# Reading a Helical Binder Against an Immunity Protein, One Substitution at a Time

The surface in question is a mostly greasy strip of helix on the target, broken by glycines that leave little bulk and dotted with a few polar groups. The target is a Rap1a immunity protein domain-containing protein from Pseudomonas. The binder is a 66-residue miniprotein that lays two helices across that strip. Everything here, structures and outcomes alike, is computed; nothing has been measured in a laboratory.

Target sequence: MKAWIGATAIIGTLASGSAMALDGNGLLSSCQTTIKYSEGDKNVSAFDVGQCTGMVDGVEGAILVLNDSVTSNMKTCYPVAGTTNIQKARIVVKYLQEHPDQLHLPASMLTVIAYMGAFPCKK

Starting binder sequence: DKLIIKVYFSFKNAFLNYYYFYLEDIEEKKKGGEDEDEIEKEEEQLRQMMFQFYIEFVQVVSFFLQ

Computed backbone of the complex, before any changes:
């Protein structure tokens, strides 16, 4: 099953433009779409909503797994009560809108940074 | 190793499960008059999502392990 993914990882070089990975511009767009979806607009792309939701949830999951293994300046301290994916999307959108000079950077990296800023660990 | 495997599956499940969930919810079926075009589009988006989660997983791991 996993081997299929590797085999079909067909050198997606057909779209060999610059963007192999999502950047901040794409993440901003997909998460704005996701917020519209959460507000009742079903005329949206499942790919965009899945992309944003996957990013905000996947990055949070990675941080939760890695948080005790990273240096203190790279830790994120999420609220004990938890957060919704829509709340996380809004946090990311706010960060991206506040930092247009960073939008060319990888989306996952910007998401990590947005979380560290939104949920700092007390010193 | 064990932590990185957990991260891999977290990313995989997040991206693929959310894509499938929203695909069903957004009602692709009600608009799907053009069955062949819709199937081809969904297959392309699935391939793109499979690529996307792997790329994002690698980038997050690299960020934390550098």
């Amino acid at each position: 099953m996993k081997a299929w993914i590797g085999a079909t990882a067909i050198i997606g070089t057909l779209a060999s433009g610059s963007a192999m990975a999502l950047d901040g511009n794409g993440l901003l767009s997909s998460c704005q779409t996701t917020i519209k979806y959460s507000e009742g607009d079903k005329n949206v792309s499942a790919f965009d909503v899945g992309q944003c939701t996957g990013m905000v949830d996947g990055v949070e999951g990675a941080i939760l797994v890695l948080n005790d293994s990273v240096t203190s300046n790279m830790k994120t301290c999420y609220p004990v009560a938890g957060t919704t994916n829509i709340q996380k999307a809004r946090i990311v959108v706010k960060y991206l809108q506040e930092h247009p000079d960073q939008l060319h950077l990888p989306a996952s990296m910007l998401t990590v940074i947005a979380y560290m800023g939104a949920f700092p660990c007390k010193k | 190793d064990k932590l990185i495997i957990k991260v891999y599956f977290s990313f995989k499940n997040a991206f693929l499960n959310y894509y499938y969930f929203y695909l069903e919810d957004i009602e692709e079926k009600k608009k799907g008059g053009e069955d062949e075009d819709e199937i081809e589009k969904e297959e392309e988006q699935l391939r793109q999502m499979m690529f996307q989660f792997y790329i994002e997983f690698v980038q997050v791991v690299s960020f934390f392990l550098q």

On the target, the strip runs from Y37 through A46, F47, G50, T53, G54, D57, G58 and A62 to L66, and a second patch lies around S108, M109 and V112. In the starting design, binder helix 1 supplies L3, V7, F11, F15, Y18, Y19, Y22 and I26 to the first stretch. Binder helix 2 sets E56 and Q59 near target S108, and F63 and F64 among target I63, L66, M74 and V112. The starting design is the first current lead, and each design below is compared with the lead of its moment.

## 1. L3F with Y19N

Two substitutions arrive together in binder helix 1. L3 packs against target V65, near one end of the helix, and Y19 lies against target A46 and F47. Is the L3F, Y19N variant predicted to be worse at binding the target than the current lead?

Yes, it is predicted to be much worse, and the lead stays. The model no longer places the binder with confidence, so no new contacts can be read. Asparagine is small and polar where tyrosine gave F47 an aromatic partner, a plausible cause, but this pair cannot separate the two changes.

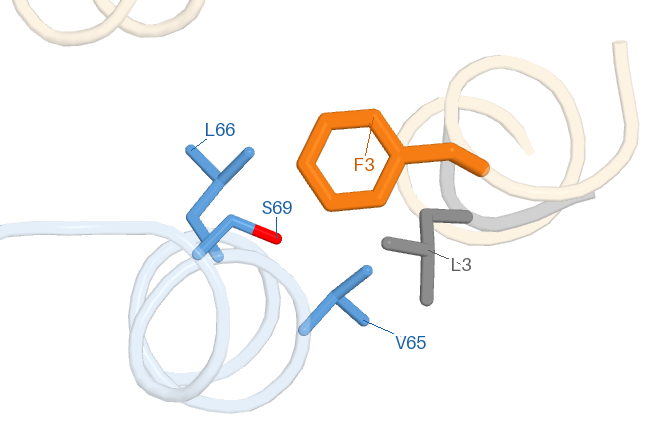
Close-up of L3F, with the old side chain in gray, the new one in orange and target residues V65, L66 and S69 in blue. Throughout, dashed lines are the polar contacts of just the one model drawn; the text goes by what most predictions agree on, which may be fewer bonds.

## 2. V7A

V7 sits in the middle of a greasy contact, touching target A62, V65 and L66. I would be grateful to learn whether the V7A variant is expected to keep, gain or lose binding to the target.

It is likely to lose binding, by a large margin, so the lead is unchanged. No trustworthy placement comes out of the model. Alanine is still nonpolar but smaller, and probably fills too little of the space between those three residues.

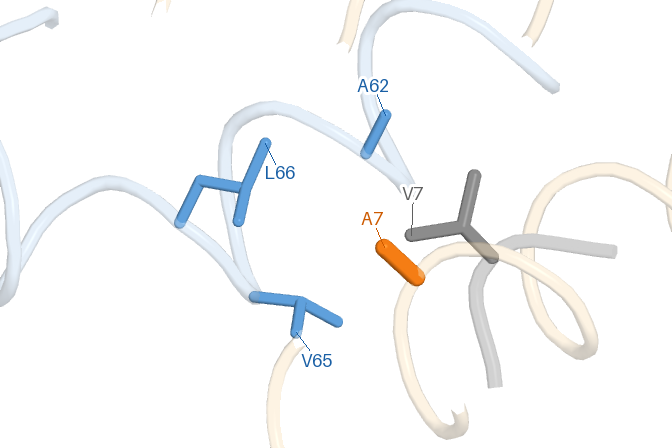
Close-up of V7A, with target residues A62, V65 and L66.

## 3. V60L

V60, on helix 2, only grazes target V59, A62 and S108. Is this binder's predicted binding improved by V60L?

It appears not; predicted binding worsens plainly, and the lead stands. L60 does make firmer contact with A62 and S108. Elsewhere, though, A14 no longer packs on target D57, and Q59 loses its hydrogen bond to S108. The larger side chain may gain its own contacts at its neighbours' expense.

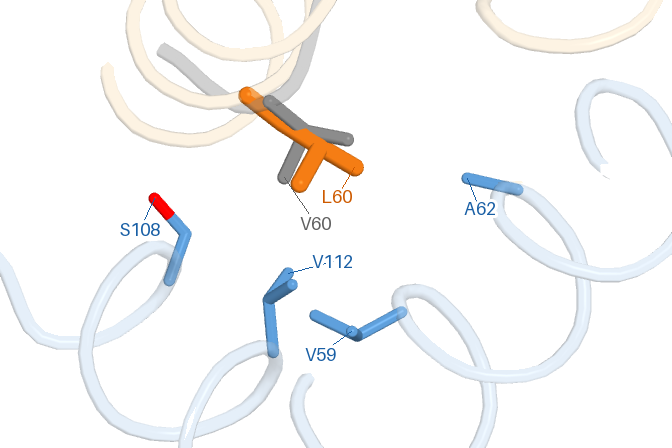
Close-up of V60L, with target residues V59, A62, S108 and V112.

## 4. Q45K

Q45 lies near the start of helix 2 and packs on target F47. Is the Q45K variant worth synthesizing, going by its predicted binding?

No, it is predicted to bind far less well, and the lead is kept. The model gives no dependable placement for K45, so there are no contacts to compare. The substitution swaps a neutral side chain for a positively charged one, but nothing visible shows why that should cost so much.

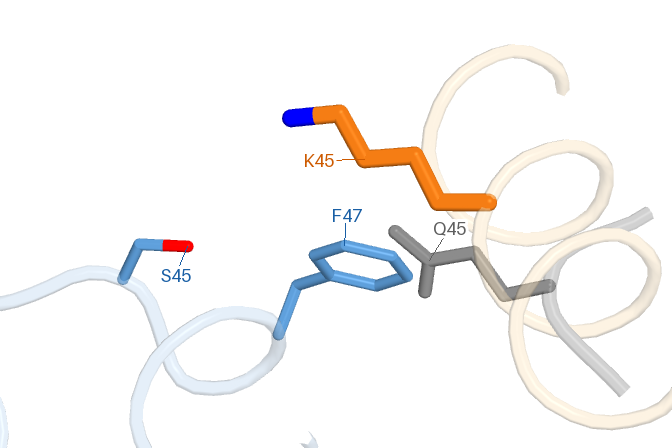
Close-up of Q45K, with target residues S45 and F47.

## 5. V60A

Here V60, with its light touch on target V59, A62 and S108, becomes smaller instead of larger. Categorise the predicted effect of V60A: affinity-enhancing, affinity-reducing, or affinity-neutral.

Affinity-reducing, by prediction, and strongly so; the lead does not change. The binder's position becomes uncertain in the model. Since leucine is also predicted to do worse here, the site seems to suit a side chain of valine's size, even though valine's own contacts are slight.

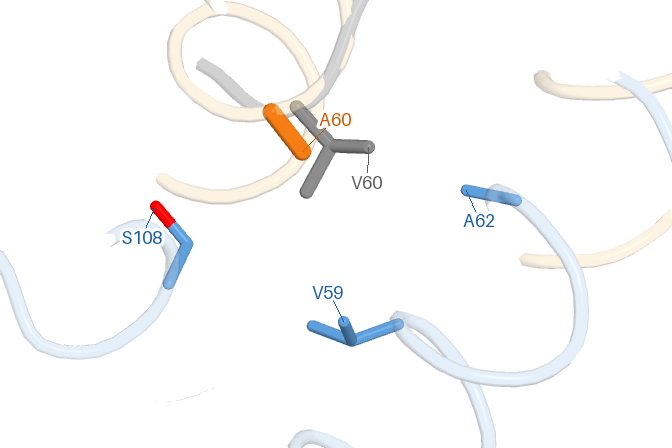
Close-up of V60A, with target residues V59, A62 and S108.

## 6. F11W

F11 packs on target G58, V59 and A62, where the glycine leaves room for a ring. Which better describes the F11W variant by prediction: a stronger binder than the current lead, or a weaker one?

A weaker one, by a wide predicted margin, so the lead remains. No reliable arrangement of the complex emerges. Tryptophan keeps the aromatic character but is bulkier, and the likely trouble is fitting that extra size against V59 and A62.

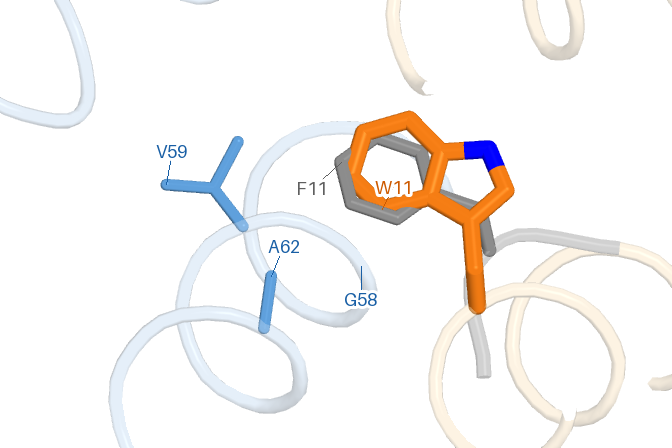
Close-up of F11W, with target residues G58, V59 and A62.

## 7. Y19I

Y19 rests on target A46 and F47. This time it changes alone, to a branched aliphatic residue. Is the Y19I variant predicted to be worse at binding the target than the current lead?

Yes, it is predicted to be much worse, and the lead holds. The model cannot settle on a placement. Isoleucine is greasy enough but has no ring and no hydroxyl, so greasiness alone does not appear to replace tyrosine beside F47.

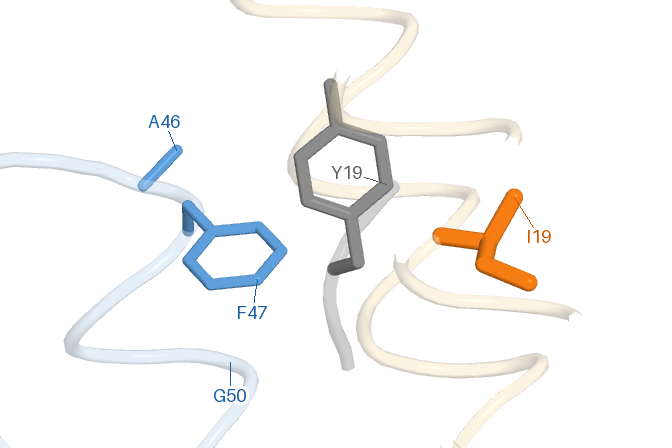
Close-up of Y19I, laid onto the earlier design's pose, with target residues A46, F47 and G50.

## 8. Q45N with E56D

Both substitutions are on helix 2, and both shorten a side chain while keeping its chemical type. Q45 packs on target F47. E56 packs on M55 and S108, and hydrogen-bonds to both the side chain and the backbone of S108. I would be grateful to learn whether the Q45N, E56D variant is expected to keep, gain or lose binding to the target.

It is likely to lose a great deal, and the lead is retained. With no confident placement, the new contacts are unknown. Aspartate keeps the negative charge but has a shorter reach, which could cost the S108 bonds; the pair does not show which change matters.

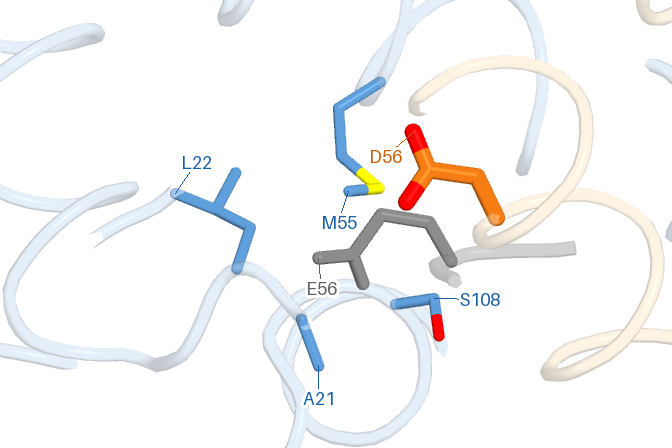
Close-up of E56D, with target residues A21, L22, M55 and S108.

## 9. I26Y

I26, toward the far end of helix 1, packs on target Y37, V44 and A46. Is this binder's predicted binding improved by I26Y?

It appears not; predicted binding worsens sharply, and the lead stays in place. The model loses its grip on where the binder sits. Tyrosine is larger and more polar than isoleucine, and either property could be unwelcome in this greasy corner.

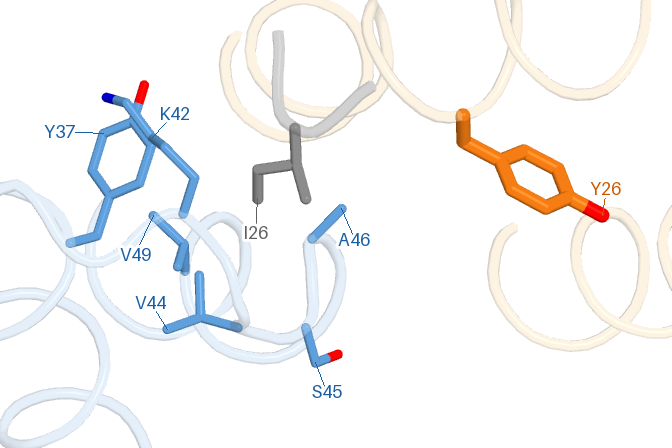
Close-up of I26Y, laid onto the earlier design's pose, with target residues Y37, K42, V44, S45, A46 and V49.

## 10. F51E

F51, on helix 2, has no steady contact with the target. Is the F51E variant worth synthesizing, going by its predicted binding?

No, it is predicted to bind less well, plainly though not drastically, and the lead is unchanged. E51 makes no steady contact either. The losses are at a distance: Y22 leaves target A46, and both E56 and Q59 lose hydrogen bonds to S108. Putting a charge where a greasy ring was may disturb the binder itself.

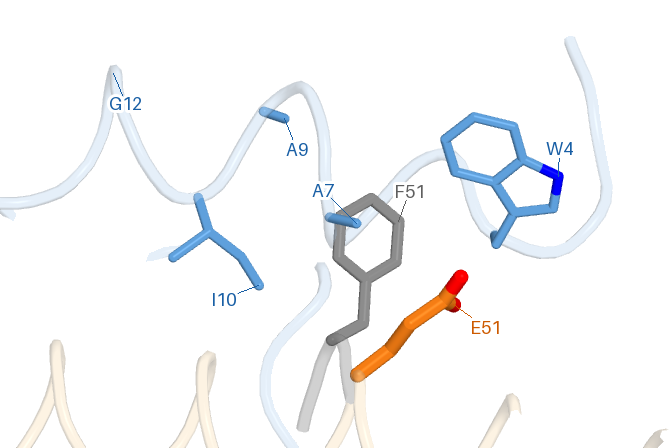
Close-up of F51E, with target residues W4, A7, A9, I10 and G12.

## 11. F11Y

F11, packed on target G58, V59 and A62, now keeps its ring and gains a hydroxyl. Categorise the predicted effect of F11Y: affinity-enhancing, affinity-reducing, or affinity-neutral.

Affinity-reducing, according to the prediction, and by a large amount; the lead carries on. Again there is no placement to trust. A polar hydroxyl probably sits poorly among such nonpolar neighbours. With tryptophan also disfavoured, phenylalanine is predicted to be the best of the three here.

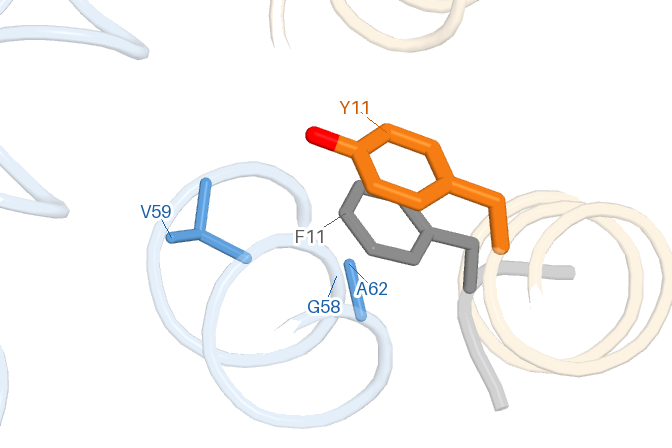
Close-up of F11Y, with target residues G58, V59 and A62.

## 12. L3V

L3 packs on target V65. Valine trims it slightly and keeps it nonpolar. Which better describes the L3V variant by prediction: a stronger binder than the current lead, or a weaker one?

A stronger binder, by a plain predicted margin, so L3V is carried forward in a new lead. Yet V3 only skims V65 and L66, and I26 gives up its contact with V44. The listed contacts shrink, so they do not explain the gain.

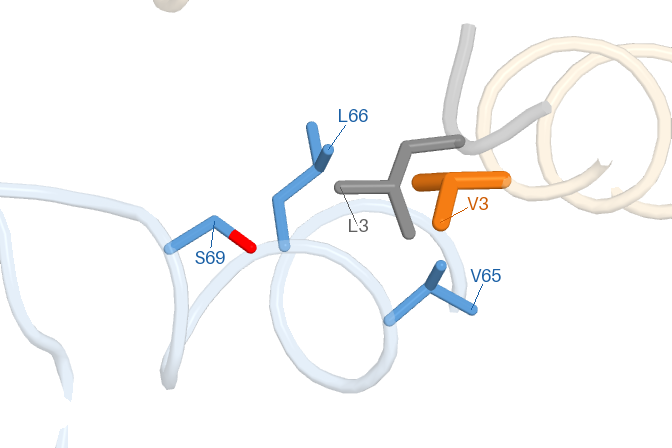
Close-up of L3V, with target residues V65, L66 and S69.

## 13. Y18G

Y18 packs on target T53 and D57 and hydrogen-bonds to N85. Glycine removes the whole side chain. Is the Y18G variant predicted to be worse at binding the target than the current lead?

No, it is predicted to be much better, and it becomes the lead, carrying L3V and Y18G. The binder shifts on the surface. G18 merely brushes G50, T53 and G54, while S10 packs on G61 and hydrogen-bonds to its backbone, and N17 hydrogen-bonds to D57. K6, A14 and F15 each lose a contact. Removing the bulky ring may be what allows the closer fit.

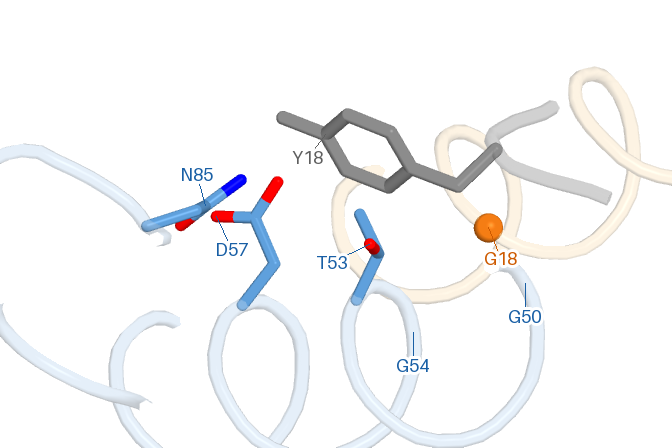
Close-up of Y18G, with target residues G50, T53, G54, D57 and N85.

## 14. V7I

V7 touches target A62, V65 and L66, and isoleucine adds one carbon. I would be grateful to learn whether the V7I variant is expected to keep, gain or lose binding to the target.

It is likely to lose binding heavily, so the lead remains the Y18G design. I7 keeps only L66. K6 and F15 pick up contacts, but F11 lets go of G58, V59 and A62. The added bulk probably disturbs its neighbours; with alanine also disfavoured, valine's size looks right.

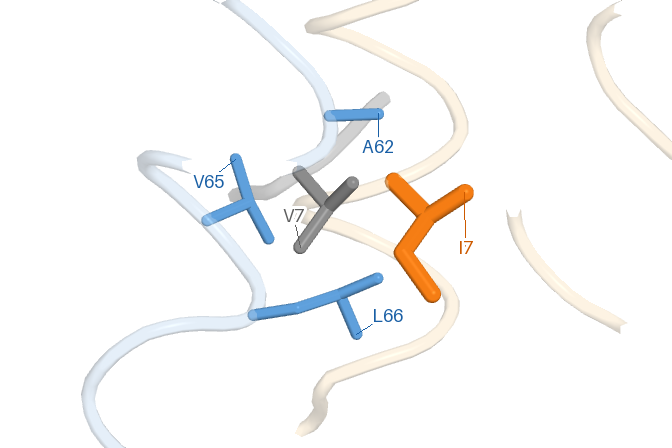
Close-up of V7I, with target residues A62, V65 and L66.

## 15. A14N with F64L

A14, on helix 1, packs on target D57. F64, on helix 2, packs on I63, L66, V70, M74 and V112. Is this binder's predicted binding improved by A14N and F64L together?

It appears so, by a plain predicted margin, and both join the lead. N14 hydrogen-bonds to D57 and also packs on G61. L64 gives up V70 and M74 but reaches A62. K6 and F15 gain contacts, while V7, S10 and F11 each lose one. A polar amide suits an acidic neighbour, but the two substitutions were not separated, so neither can claim the gain.

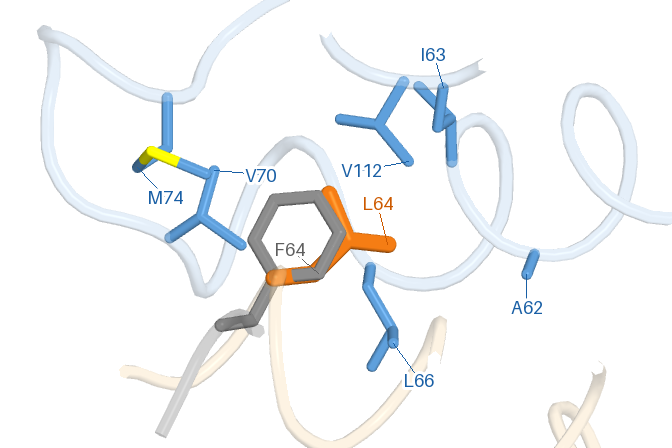
Close-up of F64L, with target residues A62, I63, L66, V70, M74 and V112.

## 16. V58L

V58, on helix 2, has no steady contact with the target. Is the V58L variant worth synthesizing, going by its predicted binding?

Probably not; predicted binding looks unchanged, and the lead stays as it is. L58 just reaches target I11. One faint nonpolar touch seems too little to matter.

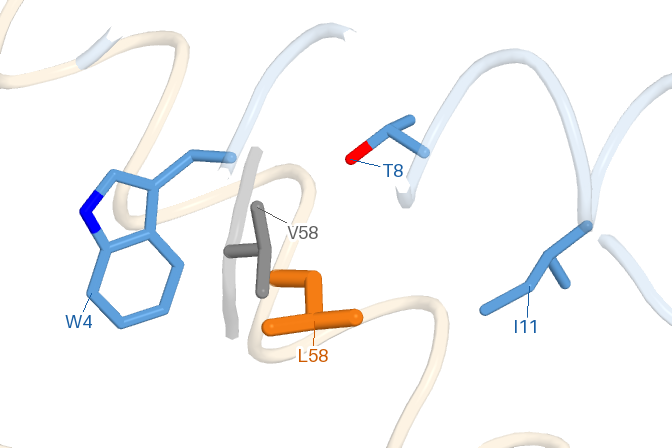
Close-up of V58L, with target residues W4, T8 and I11.

## 17. Q48A

Q48, on helix 2, now has only a glancing contact with target M20. Categorise the predicted effect of Q48A: affinity-enhancing, affinity-reducing, or affinity-neutral.

Affinity-neutral, by prediction, and the lead is not replaced. A48 touches nothing steadily. So little contact was there to begin with that losing it probably costs little.

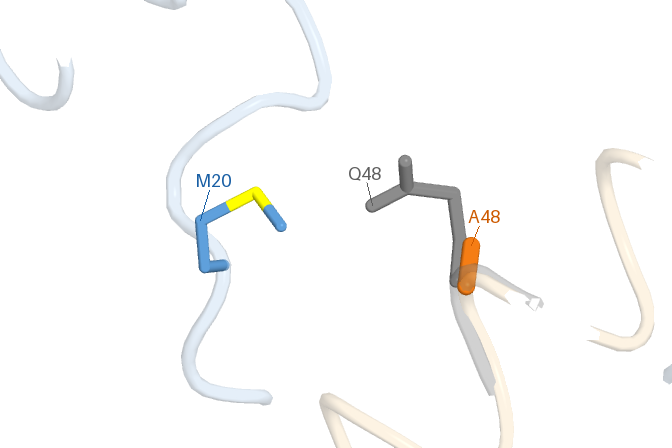
Close-up of Q48A, with target residue M20.

## 18. Q45K

The substitution from the fourth design returns, now in a lead with a shifted pose. Q45 still packs on target F47. Which better describes the Q45K variant by prediction: a stronger binder than the current lead, or a weaker one?

Neither; it is predicted to bind equivalently, and the lead keeps Q45. K45 packs on F47 as glutamine did, presumably through the nonpolar part of its chain. The same swap looked very costly earlier, so its predicted effect depends on the surrounding design.

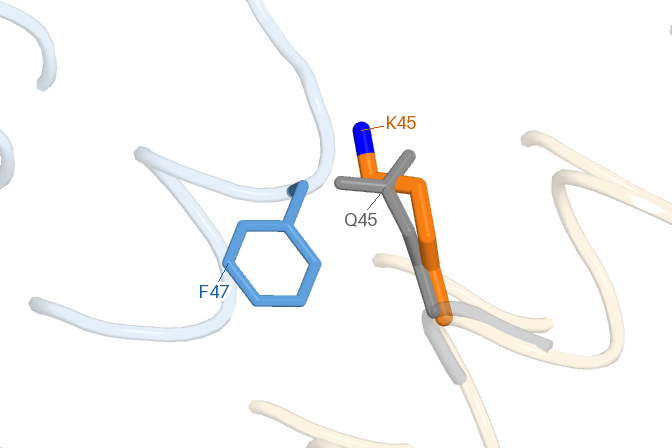
Close-up of Q45K, with target residue F47.

## 19. Q45K with V60L

Q45 packs on target F47, and V60 now packs on V59 and S108. Is the Q45K, V60L variant predicted to be worse at binding the target than the current lead?

Yes, it is predicted to be plainly worse, and the lead stands. K45 keeps F47, and L60 adds V112 to its contacts. V7, S10 and F11 gain contacts too, but K6 leaves V65, and N14 loses both its hydrogen bond to D57 and its packing on G61. Q45K alone was predicted to be neutral in this same lead, so the drop points to V60L.

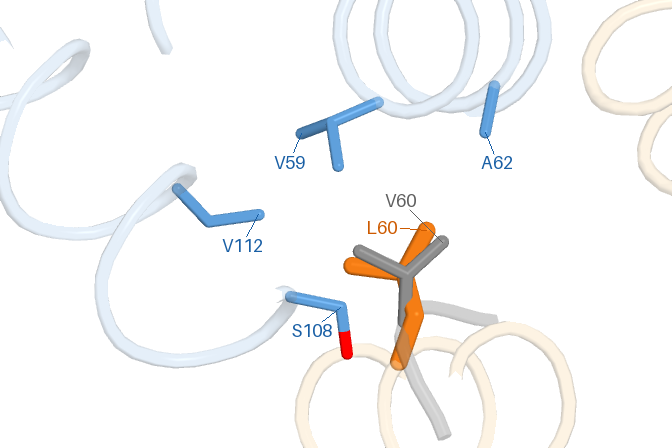
Close-up of V60L, with target residues V59, A62, S108 and V112.

## The design that remains

The best design overall is the lead that came out of the fifteenth design, with L3V, A14N, Y18G and F64L. It is predicted to bind far better than the starting design.

Final binder sequence: DKVIIKVYFSFKNNFLNGYYFYLEDIEEKKKGGEDEDEIEKEEEQLRQMMFQFYIEFVQVVSFLLQ

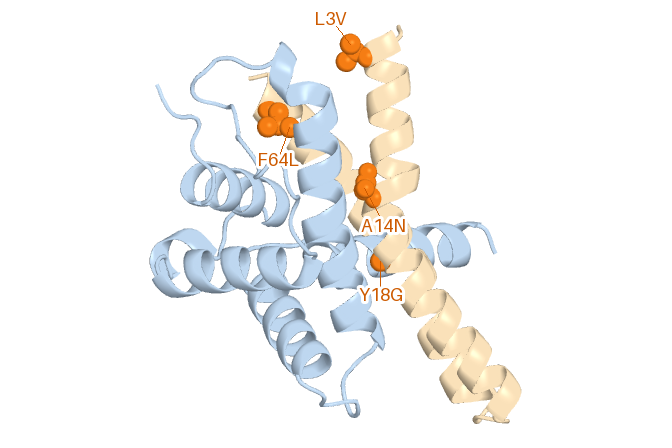
The whole final complex, with the target in pale blue, the binder in pale orange and the side chains that differ from the start as orange spheres.

## What this target wants from a binder

The predictions favor a close, nonpolar fit along the target's glycine-broken helix. Position 7 wants valine: alanine and isoleucine are both predicted to do much worse. Position 60 also wants valine, and leucine is disfavoured in two different leads. At position 11, phenylalanine is preferred to tryptophan or tyrosine, and at 19 and 26 the original tyrosine and isoleucine are preferred to the replacements tried. Those tests at 11, 19 and 26 came before the pose shifted, and none of the three residues holds a steady contact in the final model, so their present importance is uncertain.

Polar side chains appear to earn their place where the target offers a polar partner. N14 and N17 hydrogen-bond to D57, while E56 and Q59 do so to S108. E56 and Q52 also bond to the target's backbone, at L22 and S108 and at A19 respectively. The predicted benefit of N14 remains tied to F64L, and the cost of shortening E56 to its partner change at Q45.

Near D57, the predictions favor glycine over a bulky tyrosine at position 18. Valine is favored over leucine at position 3, for reasons the contacts do not show. L64 packs among A62, I63, L66 and V112, beside F63 on M74, M109 and V112. Positions 48 and 58 are predicted to tolerate the changes tried, as 45 does in the final setting, so they offer room for other needs. What to avoid, on these predictions, is extra bulk at 7 or 60, and a charge at 51, which now packs on M20.